The starting design was a 66-residue minibinder with three helices, modelled against a NERD domain-containing protein from Kocuria; the target sequence may represent a single domain of that protein. All structures and effects on binding described here were computed, not measured.

Target sequence: MRWDDLFADMEAQLAAERYRGVEMEAAELTRAETAEALLEDRFGAHLGSPARISLRGGRGLDGFVASAGAGWVVLEEQGHETLVPLAAVDWIEGLGVRRQSPEHRRRLGLPHAMRALATARAAVQLHLTSGPSVVLEGTIDRAGRDHLDLALHPSDEYRRRRSVRSIRTVPYGAVACVVAQNVGDGPDSV

Starting design: SSYSLLEYARIYREHPLTFILALPEAILRASADDDDEDELNDEQLEIFAYYIRLMNRILAEEEAAQ

Predicted structure:
């Protein structure tokens, strides 16, 4: 599929879903299929919609649903994207009840999302569930089935010249969210 | 109705996680391998990495021109 077709199709589907969503939500609720709904399918049905998410560790997000997949969602907040593992979510406010059909569900889960970030050499802030101020800044060197290795960036002011590098191994269960840095602005852009 | 490579690079800059996470899914679906595999093989990962490097190169060239 071409990239422009993909993005244009997503925008058209979001517009159509908003127009049709009230009728479909009512029909789905009267059929009483709520007991089998997966949270990821509800996010997938509400691309472009606002949501507030509370994360383990006390951090909150307030943004628009940009994409969703198996075990994860991406929110957009004022020009920044944040990847959220669904297992890190305490609660969500503003998410509608309609669900995406399983056949339209994205196939790649959280470990593969992390592997994509590692392959892309994305510069990230990794927020941990241990507290709202516990943040690691770096590049994902590799991603395994249940953990990632983050190569920490030196601080701007004095550590870039000393080439001090540290690796942190982080299990996915300790990740509250992953905040993307601006592309091409990171200290490790190569 | 098609986006240029420069327009894709600007989308990548503005929506990096959406772009990075959508591309592997598109590569997976474009491959006609219906073996119930839910991950990219080494060749598909190289295609993904190539496009990311291309996006970064285009953005670096645009920034250097201005």
């Amino acid at each position: 599929m071409r990239w422009d077709d993909l993005f244009a199709d997503m925008e058209a589907q979001l517009a159509a879903e908003r127009y049709r969503g009230v009728e479909m939500e009512a029909a789905e609720l009267t059929r009483a299929e709520t007991a089998e709904a997966l949270l990821e399918d509800r996010f997938g049905a509400h691309l472009g919609s606002p949501a507030r998410i509370s994360l383990r560790g006390g951090r909150g997000l307030d943004g628009f649903v940009a994409s969703a997949g198996a075990g994860w969602v991406v929110l957009e907040e004022q020009g920044h994207e944040t990847l959220v593992p669904l297992a890190a979510v305490d609660w969500i406010e503003g998410l509608g009840v309609r669900r995406q059909s399983p056949e339209h569900r994205r196939r790649l889960g959280l470990p593969h999302a992390m592997r994509a970030l590692a392959t892309a050499r994305a510069a990230v802030q990794l927020h941990l569930t241990s507290g709202p101020s516990v943040v690691l800044e770096g590049t994902i060197d590799r991603a395994g089935r249940d953990h990632l290795d983050l190569a920490l960036h030196p601080s701007d002011e004095y550590r870039r010249r000393r080439s001090v590098r540290s690796i942190r191994t982080v299990p996915y269960g300790a990740v509250a969210c992953v905040v993307a840095q601006n592309v091409g602005d990171g200290p490790d852009s190569v | 109705s098609s986006y240029s490579l420069l327009e894709y690079a600007r989308i990548y800059r503005e929506h990096p996680l959406t772009f990075i996470l959508a591309l592997p899914e598109a590569i997976l679906r474009a491959s006609a391998d219906d073996d119930d595999e839910d991950e990219l093989n080494d060749e598909q990962l190289e295609i993904f990495a190539y496009y990311i490097r291309l996006m970064n190169r285009i953005l670096a060239e645009e920034e250097a021109a201005q």

The binder's second helix formed the centre of the interface. Its L17, I20 and L21 lay on a largely hydrophobic target surface that included W72, L83, A116 and L117. At one end, binder L17 and T18 hydrogen-bonded to target E81, and at the other, binder E25 bonded to the backbone of target R107 and L108. The following binder loop ran past target R107 and H112, while F48 and I52 of the third helix rested against the target helix bearing A116, T119 and A120.

The first step was L23->Y/F48->Y. Binder L23, in the second helix, had no stable contact with the target, whereas F48 lay against target A116, T119 and A120. The predicted effect was that binding became neither stronger nor weaker, and the starting design was retained. Y23 found no lasting partner, while Y48 stayed on target A116 and T119, lost A120 and hydrogen-bonded to the backbone of A116. The added bond may have offset the lost packing.

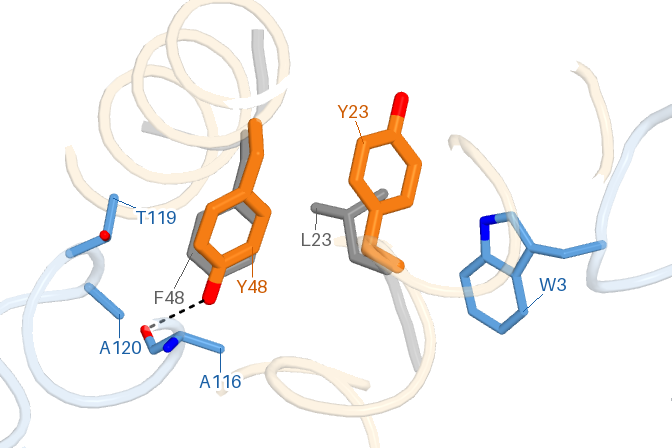
L23->Y/F48->Y with target W3, A116, T119 and A120, showing old side chains in gray, new ones in orange and target residues in blue. Dashes in these pictures mark polar contacts in a single prediction; the text follows the consensus of the predictions, so the two can differ.

The next substitution, L45->W, replaced a third-helix leucine that only grazed target T119. Predicted binding improved relative to the starting design, and the variant became the best design so far. W45 packed against target H112, R115 and A116, suggesting that the broad indole ring covered a stretch of helix that leucine could not reach. Elsewhere, binder L21 gained contact with target L83 and binder L40 made a backbone hydrogen bond to target H112, while binder L28 left target R107.

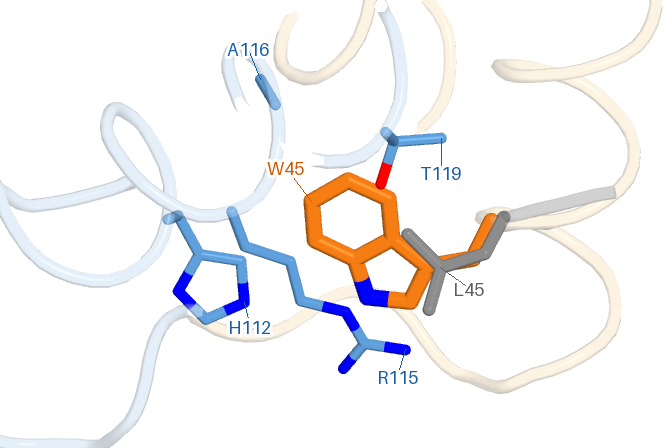
L45->W with target H112, R115, A116 and T119.

In Y8->K/D35->E, the first-helix tyrosine had no regular target partner, and the loop aspartate made a backbone hydrogen bond to target R107. The pair appeared to have no effect on modelled binding and was not kept. K8 also lacked a partner, and E35 preserved the bond, as might be expected of a main-chain interaction. Binder F48 picked up target A120, and binder L17 lost target L117.

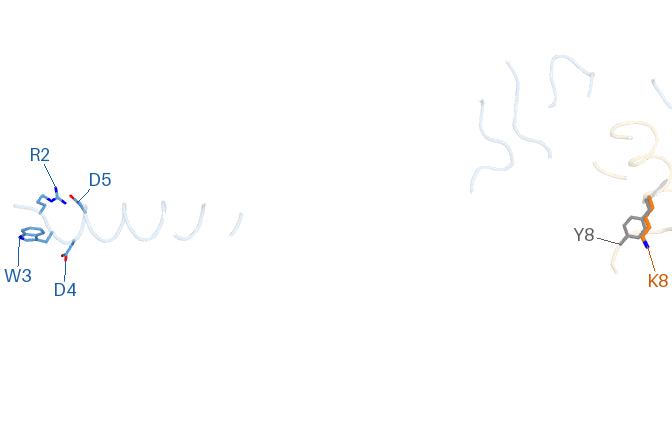
Y8->K with target R2, W3, D4 and D5.

The step P24->A/Y51->Q changed a second-helix proline that lightly brushed target L108 and A116, together with a third-helix tyrosine that made no persistent contact. Introduced into the best design so far, the pair produced a predicted gain in binding, and both substitutions were carried forward. A24 settled against target L108, while Q51 remained unengaged. Binder E25 and L28 now packed against target R107, and binder D38 formed a salt bridge with it, although binder L28 and L40 lost target L108 and binder L21 lost target L83. Removing a proline may have let the helix sit more favorably, but neither substitution was tested alone.

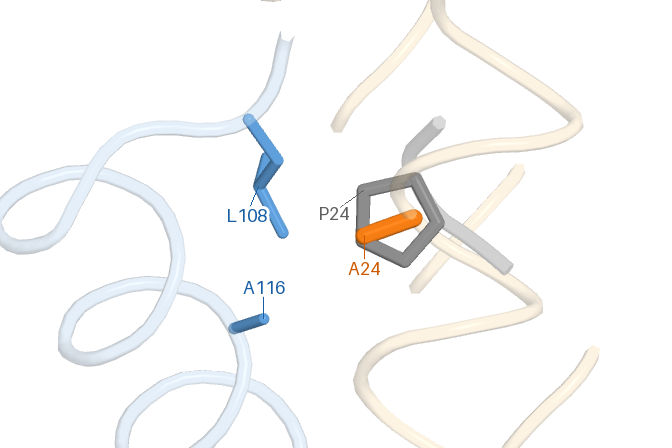
P24->A with target L108 and A116.

E14->R reversed the charge of a first-helix residue that had no sustained contact with the target. The computed effect was stronger binding, and R14 joined the best design so far. The arginine only skimmed target N182, while binder F19 gained packing against target F7. A better electrostatic match to the target's acidic C-terminal tail is possible, but the arginine's own contacts did little to explain the gain.

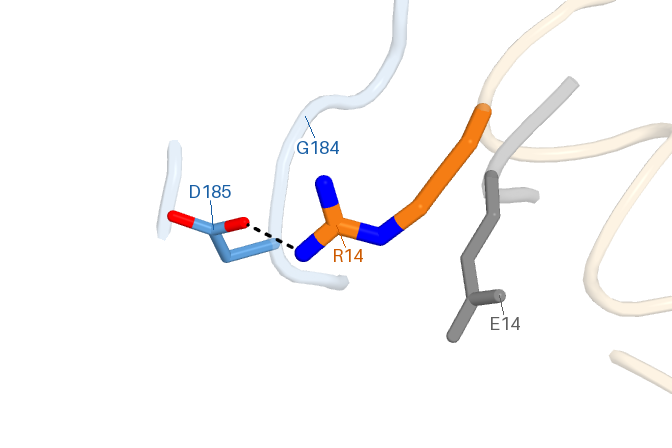
E14->R with target G184 and D185.

P16->K/A26->T altered the second helix, where P16 made marginal contact with target E81 and A180 and A26 had no stable partner. Predicted binding weakened relative to the best design so far, and the pair was discarded. K16 made a backbone hydrogen bond to target E81, and T26 packed against target L6 and M10, so the new contacts did not account for the loss. Proline often suits the start of a helix, and threonine favors helices less than alanine does, so either substitution could have been responsible.

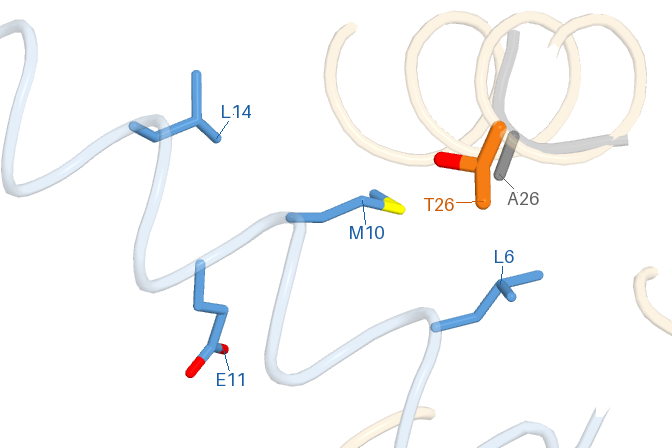
A26->T with target L6, M10, E11 and L14.

E39->N removed the charge from a loop residue that lay against target H112 and formed a salt bridge with target R145. It appeared to leave predicted binding unchanged and was not adopted. N39 lost the bridge but kept the packing and added a hydrogen bond to H112. Binder D38 also gained a backbone bond to that histidine, binder E25 reached target Q13, and binder F19 left target F7. These gains and losses may have roughly cancelled.

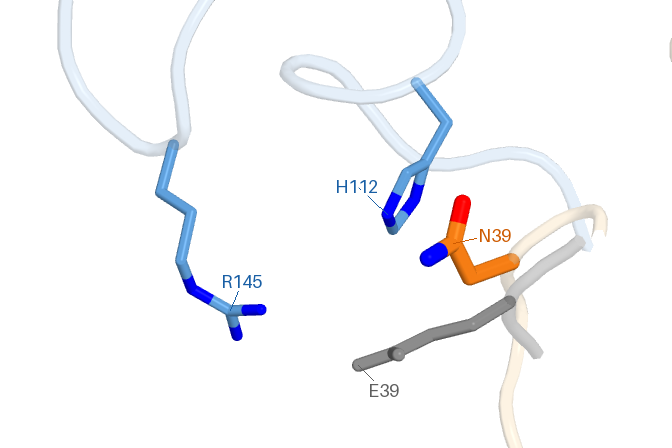
E39->N with target H112 and R145.

D38->V replaced the neighboring loop aspartate, which was salt-bridged to target R107. In the best design so far, it produced no net change in computed binding, and D38 was retained. V38 made a backbone hydrogen bond to target H112, and binder R29 came close to the similarly charged target R107. The salt bridge seemed dispensable, perhaps because an ion pair on a loop competes with water.

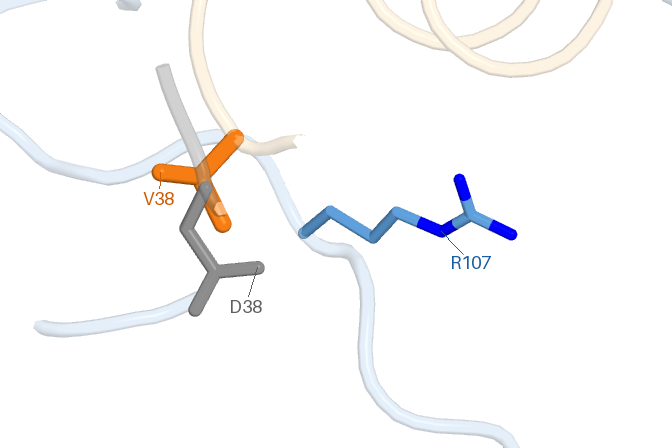
D38->V with target R107.

Next came E25->A/E63->D. Binder E25 lay along target R106 and R107 and hydrogen-bonded to the backbone of R107 and L108, whereas E63, in the third helix, had no consistent contact. The expected effect was weaker binding, and neither substitution was kept. A25 retained only the packing against target R106, and D63 remained unengaged. The bridge from binder D38 to target R107 and the contact of binder F19 with target F7 also disappeared. Loss of the carboxylate that held the target loop by its backbone was the likelier cause, although it was not isolated.

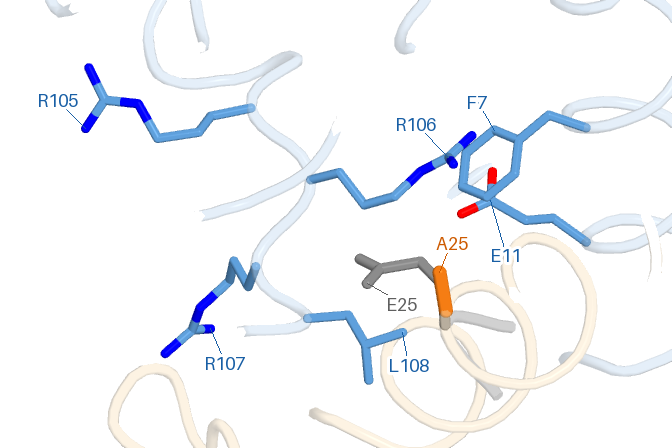
E25->A with target F7, E11, R105, R106, R107 and L108.

D35->E was then made alone, at a loop position that by now had only glancing contact with target R107. Predicted binding was unchanged relative to the best design so far, which stayed as it was. E35 made a backbone hydrogen bond to R107, but that arginine lost its bridge to binder D38 and lay near the positive charge of binder R29. Binder F19 also parted from target F7. The loop seemed to exchange one modest interaction for another.

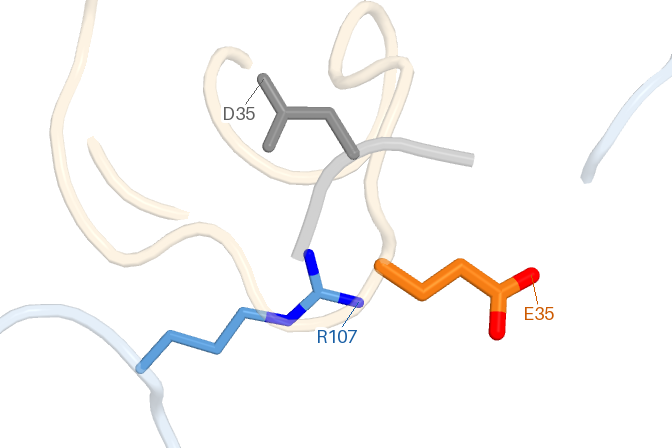
D35->E with target R107, the earlier binder being superposed on the new pose.

D38->H returned to the aspartate that paired with target R107. The substitution appeared to make no difference to modelled binding and was set aside. H38 packed against the arginine in place of the salt bridge, and binder R29 again approached it. Together with the valine result, this suggested that position 38 did not require a negative charge.

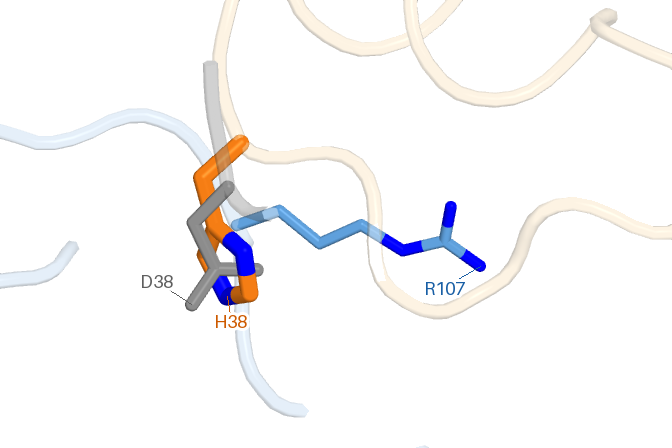
D38->H with target R107.

T18->N changed a second-helix residue that hydrogen-bonded to target E81 through both backbone and side chain. Introduced into the best design so far, it produced a predicted loss in binding, so T18 stayed. N18 kept the bonds to E81, added one to target S67 and packed against target V74 and E81, while binder H15 bonded to target E76. However, the binder shifted on the target, and its F19 lost target F7. Asparagine may have made its extra contacts at the expense of the overall fit.

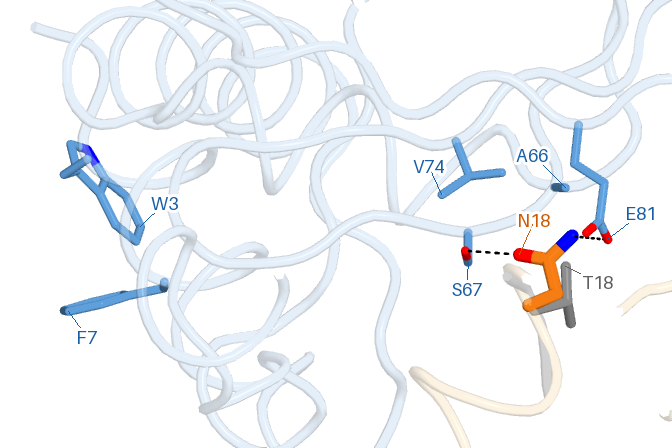
T18->N with target W3, F7, A66, S67, V74 and E81.

F48->Q/E63->R affected the third helix, where F48 rested on target A116 and T119 and E63 had no lasting partner. The predicted effect was that binding became weaker, and the pair was dropped. Q48 held only target T119, and R63 just reached target G184. The binder moved, and its F19 separated from target F7. A flexible polar side chain probably covered this helix face less well than an aromatic ring, though a contribution from R63 could not be excluded.

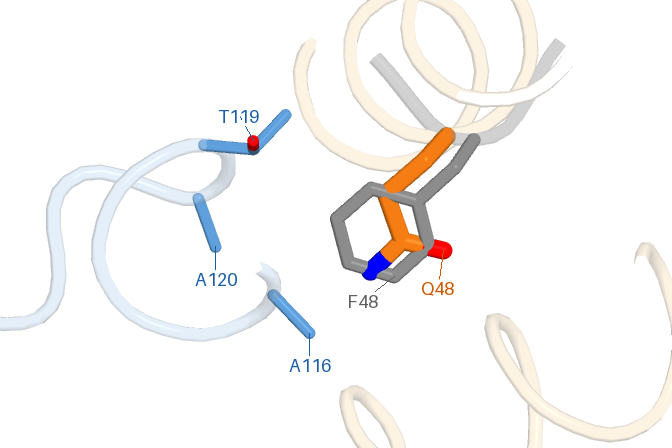
F48->Q with target A116, T119 and A120.

In R13->F/L23->V, both original residues were peripheral: first-helix R13 brushed target V183, and second-helix L23 brushed target M10. Computed binding weakened relative to the best design so far, and the variant was not retained. F13 kept a faint contact with V183, V23 made no regular contact, and binder F19 lost target F7. The shorter, β-branched valine may have supported the helix less well, or the arginine's charge may have mattered; the step did not separate these possibilities.

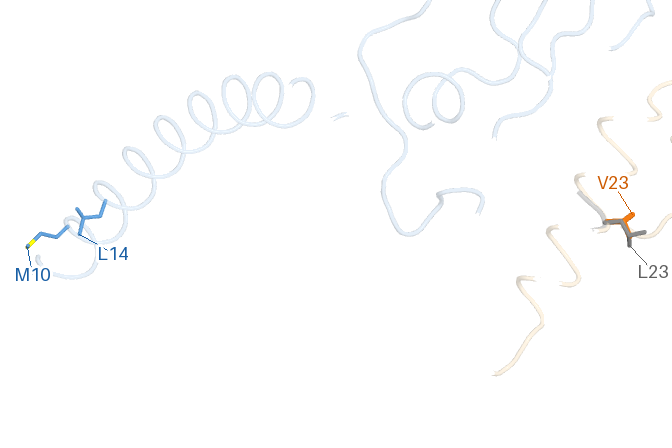
L23->V with target M10 and L14.

F48->W enlarged the aromatic side chain lying on target A116 and T119. In the prediction it appeared to impair binding, and F48 was kept. W48 reached target A120 as well, binder Y12 bonded to the backbone of target V183, and binder D42 formed a salt bridge with target R115. The binder was displaced, however, with its I20 losing target L117 and A120 and its F19 losing target F7. Since tyrosine had been tolerated in the starting design, the bulkier indole probably pushed the central helix out of its hydrophobic seat.

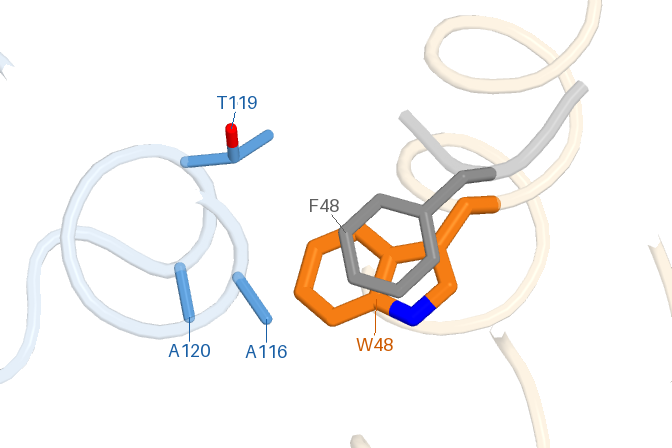
F48->W with target A116, T119 and A120.

A26->G removed the methyl group from a second-helix residue with no persistent target contact. Placed in the best design so far, it produced a loss in predicted binding and was not carried forward. G26 likewise had no partner, but the binder changed position and its F19 came away from target F7. Glycine may have loosened the helix, an interpretation consistent with the earlier variant containing threonine, another poorer helix former, at this position.

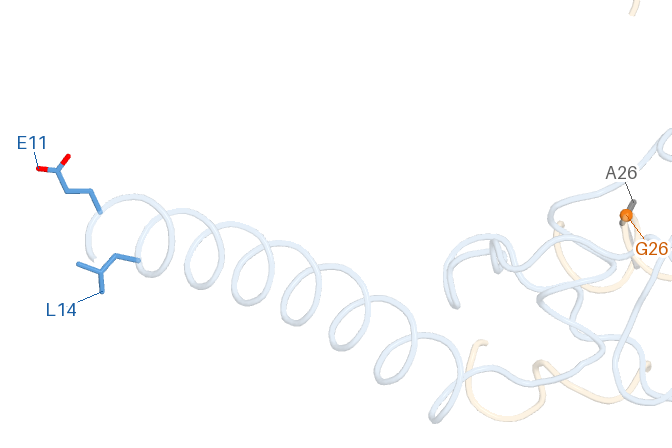
A26->G with target E11 and L14.

The best design overall carried E14->R/P24->A/L45->W/Y51->Q. It was predicted to bind far better than the starting design, and its interface was modelled with confidence.

Final design: SSYSLLEYARIYRRHPLTFILALAEAILRASADDDDEDELNDEQWEIFAYQIRLMNRILAEEEAAQ

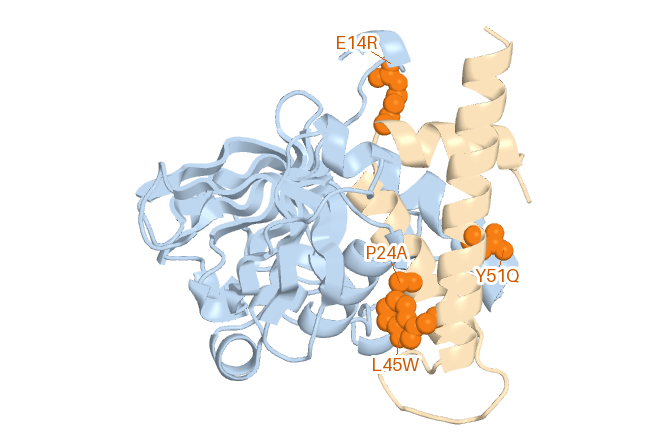
The final complex, with the target in pale blue, the binder in pale orange and the side chains that differ from the starting design as orange spheres.

Against this target, the predictions favored a well-formed central helix with hydrophobic residues at binder positions 17, 20 and 21, covering the surface around target W72, L83 and L117, although those positions were never varied. They favored polar anchors on either side: threonine at binder position 18 for target E81 and, on the evidence of a paired substitution, glutamate at 25 for the backbone of target R107 and L108. Alanine was preferred at 26, and alanine at 24, against target L108, was favored in combination with glutamine at 51. On the third helix, tryptophan at 45 suited target H112, R115 and A116, while position 48 was best served by a single aromatic ring over target A116 and T119. Arginine was preferred to glutamate at 14, despite little direct contact.

Binder loop positions 35, 38 and 39 tolerated the substitutions tried, even when salt bridges were lost. The predictions disfavored asparagine at 18, glycine at 26 and tryptophan at 48, as well as the pairs P16->K/A26->T, E25->A/E63->D, F48->Q/E63->R and R13->F/L23->V. Overall, they favored added packing that left the central helix seated over extra contacts that came with a shift of the binder.